A binder for this site on a DUF4142 domain-containing protein from Betaproteobacteria faced a problem of mixed chemistry. The target's helices presented valines, isoleucines and other nonpolar side chains close to charged and amide groups, with a loop alongside. Covering nonpolar surface is generally favorable, but burying a polar group without a partner has a cost.

The target sequence was: MRNNLSFFVASVFVIATSSALSQTFVPNDAQILGIIITANTVDIDTSKLAIKISEDKETKIFSERMVIDHLDMNKQAIALAEKQKLSITESDASKNIKYVGEVVIARLESLKGKHFDKAYIDNEVIDHEVLLDTLDKILIPNAQMTELKDALVKFRQSAAAHLEHAKFIQTTVK

The binder was a nanobody, numbered here sequentially rather than by an antibody scheme, and it began as: QVQLQESGGGLVQAGGSLRLSCAASGSLRGVRGTGWYRQAPGKQREFVAISTVVGTDYAGSVKGRFTISRDNAKNTVYLQMNSLEPEDTAVYYCNVFNFVNMYWGQGTQVTVSA

Predicted starting complex, target first:
């Protein structure tokens, strides 16, 4: 029977790669378009699920609004990109939005009744809160093209109205 | 800006348990989610666990053994690791993410010996 002669128990301080503890993302216009279109698409897919599963009347009305409004926002964003000859570019931010969206959708698919309604509305509130913060701190300030900045400001107004609607429903599905 | 600090790593024998903690410098109430990732020497960082307002998800290799949780009052994320295997040996990183930004801790070493 061979014993390993060197059973090494050493505390190795491997400072592998230091992760950046604080990074500010500075998107260009093509990446901003990619972020907005990805975010709208995830919310469309999430809200289509709510149209199918939800049993709460107000939640269904809200989810139908999300599909309609975000499809229109994506139509406007794509038209702007075509007119201004801008690319729509994926970034780590848009990949993260898509990944988290997939996790949320998979979890929501497993829920029913009031548990579905609560989870969907809680998610819509959080997502719109962080979207508004992101628009204010990152997307609008870094948009270089005036037409894109103006479109983002209009998008912000819609997102704020969506948040207020979602918050109202949140008080009733609990 | 959120700063994260992991703790609770160490050396443990196979079959053992560890609880990792991740202290956040700011409120976790307004974040989109939290997660745990790990990186073994010579490998890419891989997903372990995620927690969002709608629930949790886990890598297949840890499902049923690991549990992510958080305490919003303490601004702390946890990873309970049970039935540890040598293949769980890695540096474990917590993260917190909002819409476009991900924030990472410095990592804590977990070593599982046979």
């Amino acid at each position: 029977m061979r014993n390993n002669l060197s059973f090494f128990v050493a505390s190795v301080f491997v400072i592998a790669t230091s992760s950046a503890l604080s990074q500010t993302f500075v998107p260009n216009d093509a990446q901003i378009l990619g972020i907005i279109i990805t975010a709208n698409t995830v919310d469309i897919d999430t809200s289509k699920l709510a149209i199918k599963i939800s049993e709460d009347k107000e939640t269904k009305i809200f989810s139908e609004r999300m599909v309609i409004d975000h499809l229109d926002m994506n139509k406007q964003a794509i038209a702007l990109a075509e007119k201004q000859k801008l690319s729509i570019t994926e970034s780590d931010a848009s990949k993260n939005i898509k990944y988290v969206g997939e996790v949320v959708i998979a979890r929501l698919e497993s829920l029913k009744g009031k548990h579905f309604d609560k989870a969907y509305i809680d998610n819509e509130v959080i997502d719109h809160e962080v979207l508004l913060d992101t628009l204010d701190k990152i997307l609008i300030p870094n948009a270089q093209m005036t037409e894109l900045k103006d479109a983002l400001v209009k998008f912000r107004q819609s997102a704020a109205a969506h948040l207020e609607h979602a918050k109202f429903i949140q008080t009733t599905v609990k | 800006q959120v700063q994260l600090q992991e703790s609770g790593g160490g050396l443990v024998q196979a079959g053992g348990s560890l609880r990792l903690s991740c202290a956040a410098s700011g409120s976790l109430r307004g974040v989109r989610g939290t997660g745990w990732y790990r990186q073994a020497p010579g490998k890419q960082r891989e997903f372990v666990a995620i927690s969002t307002v709608v629930g949790t998800d886990y890598a297949g290799s840890v499902k049923g053994r690991f549990t992510i949780s958080r305490d919003n009052a303490k601004n702390t994320v946890y990873l309970q690791m049970n039935s540890l295997e040598p293949e769980d040996t890695a540096v474990y990183y917590c993260n917190v993410f909002n819409f476009v930004n991900m924030y990472w801790g410095q990592g804590t070493q977990v070593t599982v010996s046979a």

Every structure and every effect on binding described here was computed by a predictive model, and none was measured. In the starting complex, the binder's CDR3 laid F99 and V100 against largely nonpolar surface, CDR2 covered the region around target V103 and V104, and R32 of CDR1 formed a salt bridge with target D127. Each candidate was made from, and compared with, the best design so far, called the template.

The first candidate carried V54K in CDR2, where the valine lay against target V104, R107, A119 and N123 and made a backbone hydrogen bond to R107. Predicted affinity decreased sharply. The candidate could not be placed reliably, so its contacts were unknown. A positive charge was probably ill suited to a spot between a valine and an arginine of the target.

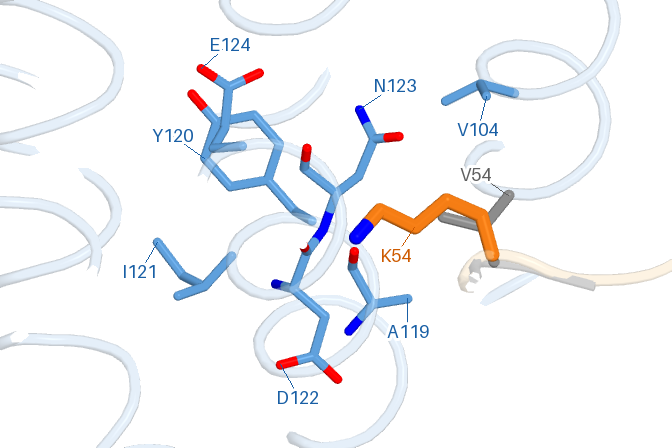
V54K laid onto the earlier pose near target V104, A119 and N123, with the old side chain gray, the new one orange and target residues blue. Here and below, any dashes link polar atoms that lie close in one sampled model; the text goes by what most predictions agree on, which may be fewer bonds.

D57R reversed the charge of a CDR2 residue that only grazed target V103. Predicted binding was improved, and this candidate became the template. The arginine rested against target E102 and V103, and the binder shifted, bringing its T52 onto target V100 while its R32, I50 and V53 lost some packing. A longer, positive side chain plausibly suited the acidic E102 better than aspartate had.

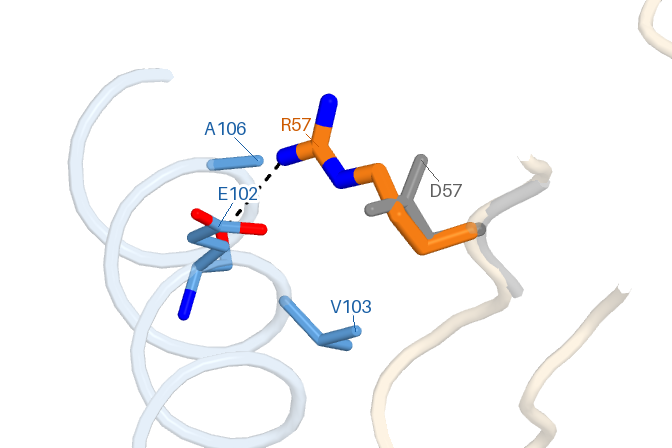
D57R near target E102, V103 and A106, with the old binder laid onto the new pose.

In CDR3, N101Q lengthened an asparagine that scarcely reached target T24, F25 and I138. The mutation was predicted to stabilize the complex and was carried forward. The glutamine hydrogen-bonded to the backbone of target Q23 and F25 and lay against T24, while binder Q3 met target A20. The extra methylene apparently brought the amide within reach of the loop's backbone.

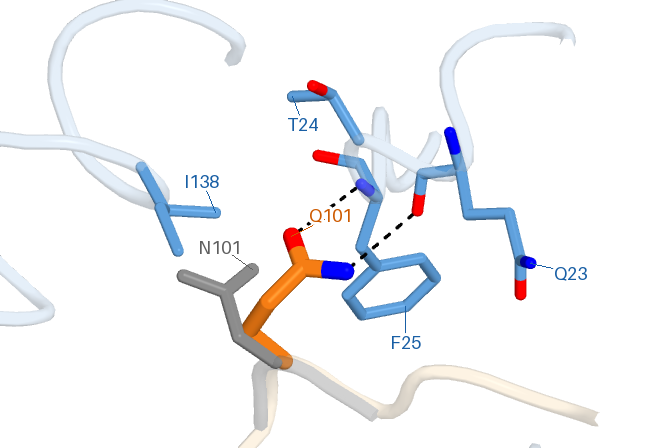
N101Q beside target Q23, T24, F25 and I138.

The next candidate combined R29S and G30L, at CDR1 positions without lasting target contact, with V54I, whose valine now touched target V104. Predicted binding was reduced, so the template stayed. I54 reached target V104 and R107, the new CDR1 residues found no stable partner, and binder W104 lost contact with target D92. This candidate alone could not show which mutation was responsible.

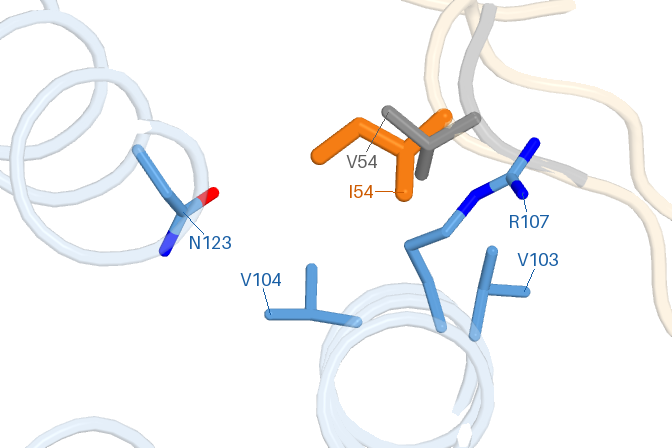
V54I in the combined candidate, with target V103, V104, R107 and N123.

V54I was then made alone, enlarging the valine beside target V104. Predicted affinity was essentially unchanged, and the mutation was not kept. The isoleucine touched target V103 and R107 instead, and binder Q3 left target A20. The position seemed to tolerate a slightly larger nonpolar residue, which pointed to the CDR1 mutations as the source of the preceding loss.

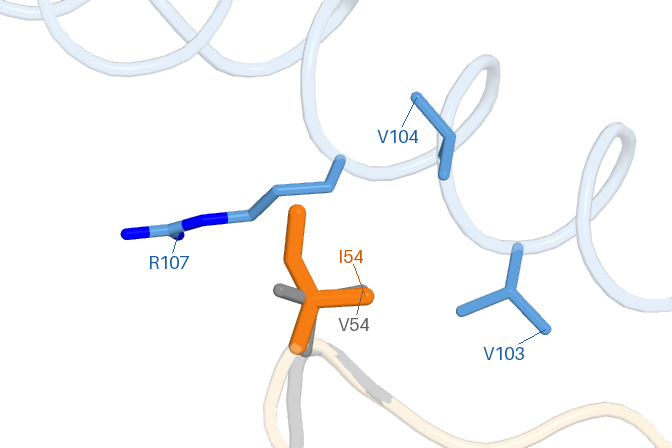
V54I alone, with target V103, V104 and R107.

G30L by itself added a side chain to a CDR1 glycine that had no persistent contact. It was predicted to destabilize the complex severely. The leucine met target E129 and D133 in a shifted pose, where binder R32 and V53 gained packing but T52 lost target V100 and R57 lost target E102. Leucine is a poor partner for carboxylates, and the loop may also have needed glycine's flexibility. New contacts did not guarantee a better interface.

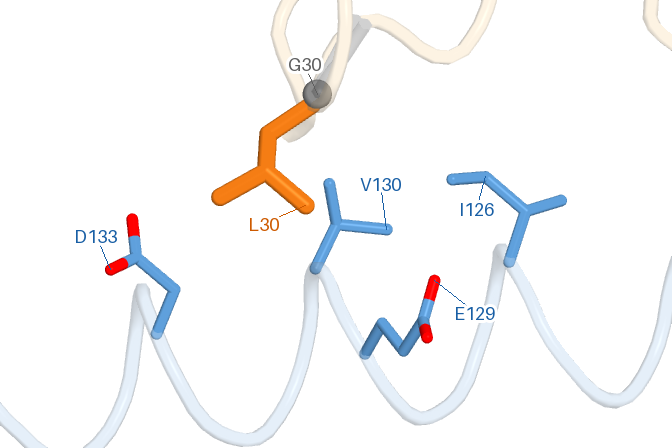
G30L near target I126, E129, V130 and D133, with the old binder laid onto the new pose.

Another candidate joined T56F, F99I and Q101M. In the template, T56 of CDR2 brushed target V103, F99 sat among target I97, V130, L131 and T134, and Q101 bonded to the target loop. Predicted affinity decreased steeply. F56 remained peripheral, I99 kept only target I97 and V130, and M101 touched target I138 without the former hydrogen bonds. Either CDR3 mutation could have been costly, but their effects were not separated.

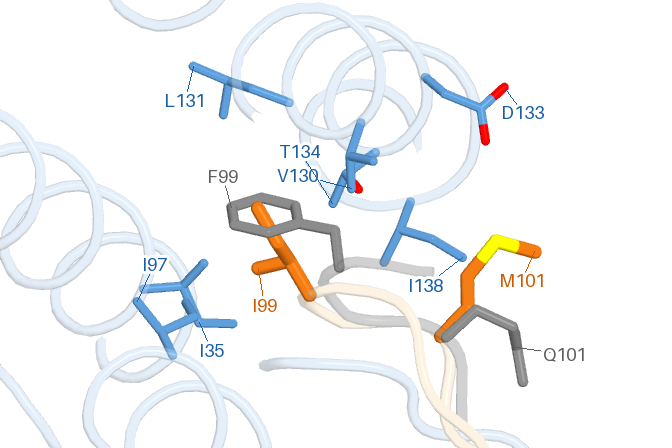
F99I and Q101M among target I97, V130, L131, T134 and I138.

R32Y replaced the CDR1 arginine that paired with target D127. Predicted binding was reduced. The tyrosine lay against target V100 and I126, while binder T52 lost its contact with that valine. The ring's packing probably could not repay the loss of the salt bridge.

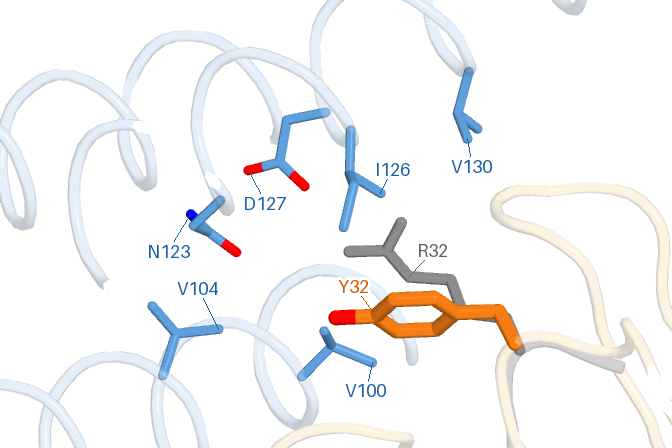
R32Y with target V100, I126 and D127.

T52V, V53S and V54I came together in CDR2, where T52 touched target V100, V53 had no regular partner and V54 touched target V104. Predicted affinity increased, and all three mutations entered the template. V52 spanned target V100 and V103, I54 spanned target V104 and R107, and S53 stayed free. Swapping a hydroxyl for a methyl at position 52 may have suited the target's valines, and serine may have suited an unengaged position. V54I alone had been neutral, so the gain likely involved at least one of its companions.

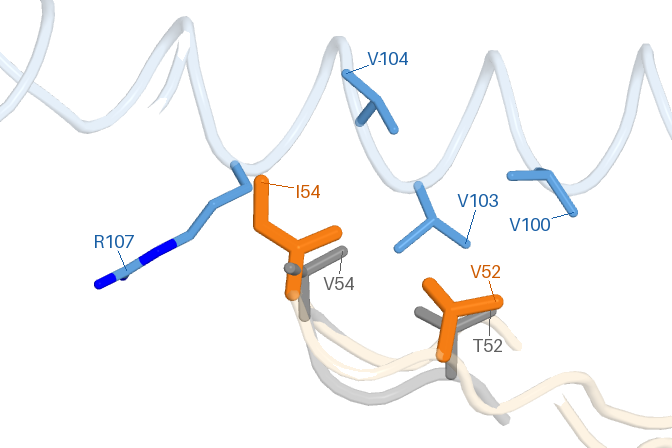
T52V and V54I against target V100, V103, V104 and R107.

The following candidate carried R32G, G55P and F99L. R32 had touched target I126 and paired with D127, G55 of CDR2 had skimmed target V103, and F99 had nestled among target A39, I97, V130, L131 and T134. Predicted binding was greatly reduced, and no dependable pose emerged. Removing a salt bridge, shrinking an aromatic residue and constraining a loop with proline could each have contributed.

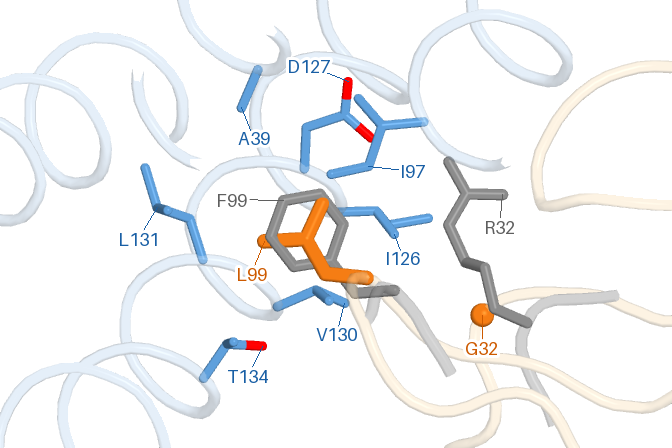
R32G and F99L with target A39, I97, I126, D127, V130, L131 and T134.

M102T shortened a CDR3 methionine that lay along target D92 and N96. The complex was predicted to be strongly destabilized. The threonine hydrogen-bonded to target N96, but the methionine's packing was gone, and binder F97 also lost contact with N96. Binder I54 gained contacts without rescuing the candidate. A long, flexible side chain apparently offered more here than a short polar one, even with a new hydrogen bond.

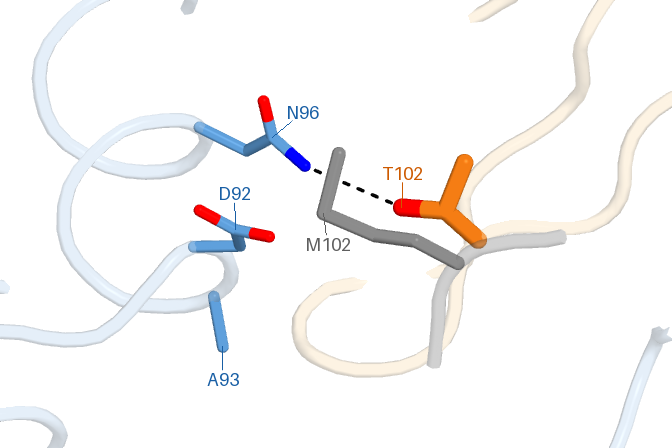
M102T beside target D92, A93 and N96.

F99Y added a hydroxyl to the binder ring surrounded by target A39, I97, V130, L131 and T134. A large decrease in predicted affinity followed. The tyrosine retained all these neighbors except A39, so the contacts said little about the size of the loss. Most likely the hydroxyl was crowded, or was buried without a hydrogen-bonding partner.

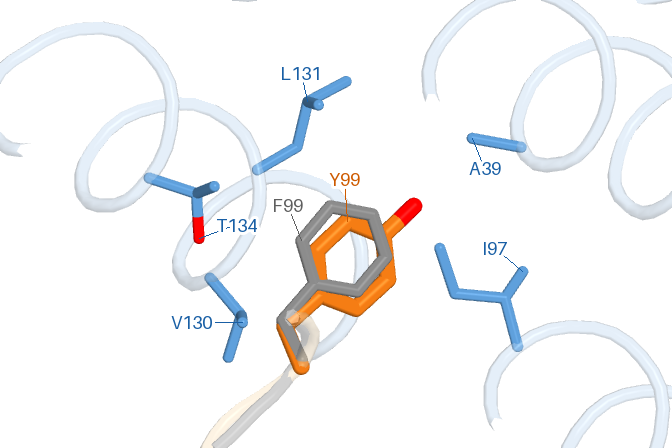
F99Y among target A39, I97, V130, L131 and T134.

Y103S removed a CDR3 ring that leaned on target Q23. Predicted binding was reduced. The serine made no lasting contact, and binder Q101 and W104 both lost their hydrogen bonds to Q23, although Q101 gained packing against target F25 and I138. The tyrosine may have held the target loop in position for its neighbors.

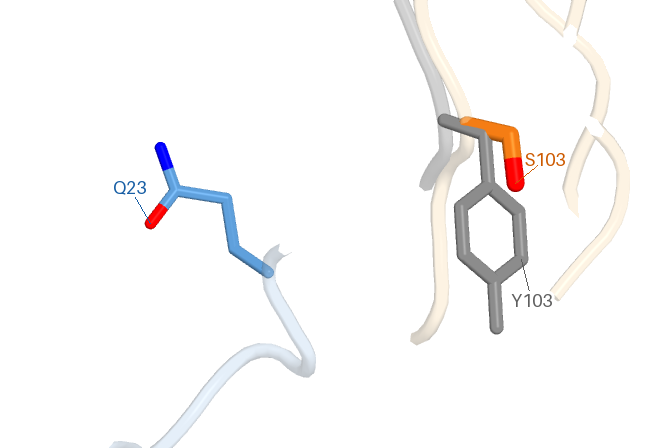
Y103S beside target Q23.

Q101V replaced the glutamine that bonded to the backbone of target Q23 and F25 and touched T24. This mutation was predicted to destabilize the complex. The valine only grazed target I138, and binder Y103 lost contact with Q23. Taken with the asparagine and methionine seen earlier, this suggested that the position needed both length and a hydrogen-bonding tip.

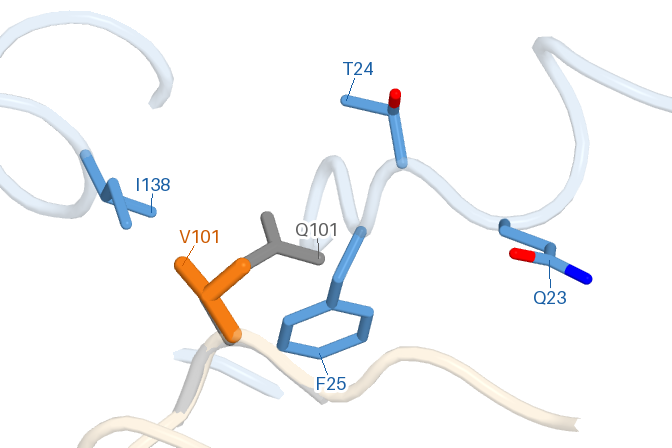
Q101V with target Q23, T24, F25 and I138.

T56N altered the CDR2 threonine at the fringe of target V103. Predicted binding was about the same, and the template was retained. The asparagine made equally faint contact, which probably left it little to gain or lose.

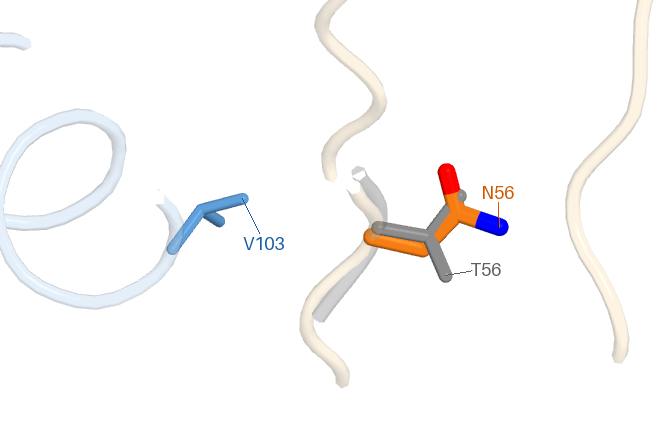
T56N near target V103.

T56S took a methyl from that same threonine next to target V103. No appreciable change in predicted affinity resulted, and the threonine stayed. Serine also hardly met V103, consistent with a position that accepted several small polar residues.

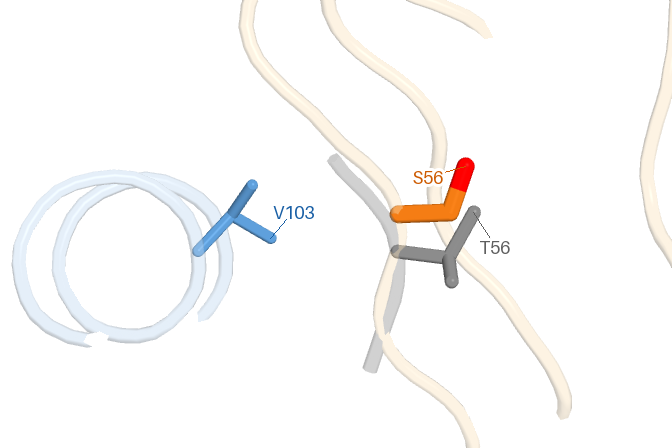
T56S near target V103.

The best design overall carried T52V, V53S, V54I, D57R and N101Q. Its predicted binding was greatly improved over the start, and its interface was modelled with confidence. Its sequence was: QVQLQESGGGLVQAGGSLRLSCAASGSLRGVRGTGWYRQAPGKQREFVAISVSIGTRYAGSVKGRFTISRDNAKNTVYLQMNSLEPEDTAVYYCNVFNFVQMYWGQGTQVTVSA

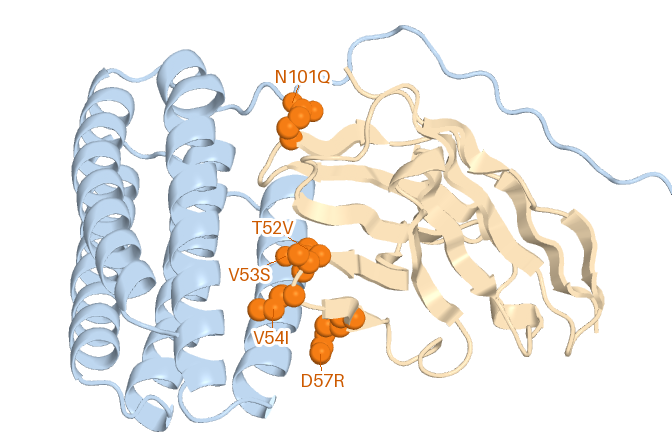
The whole final complex, with the target pale blue, the binder pale orange and the side chains that differ from the start as orange spheres.

The predictions favored a binder with a nonpolar CDR3 core: phenylalanine at 99 among target A39, I97, V130, L131 and T134, and a long side chain such as methionine at 102 along target D92 and N96. At the target loop, they favored glutamine at 101 to reach the backbone and tyrosine at 103 against Q23. Binder F97 and V100 added packing, while framework Y37 and F47 met target Y99 and framework R45 paired with target D92, though none of these was varied.

Around that core, the favored design had branched nonpolar residues at 52 and 54 over the target's valines, and arginines at 32 and 57 forming salt bridges with target D127 and E102, respectively. Position 56 tolerated small polar alternatives. The predictions argued against lysine at 54, leucine in place of glycine at 30, a hydroxyl on the ring at 99, short polar residues at 102 or 103, and trading the polar interactions of 32 or 101 for nonpolar contact.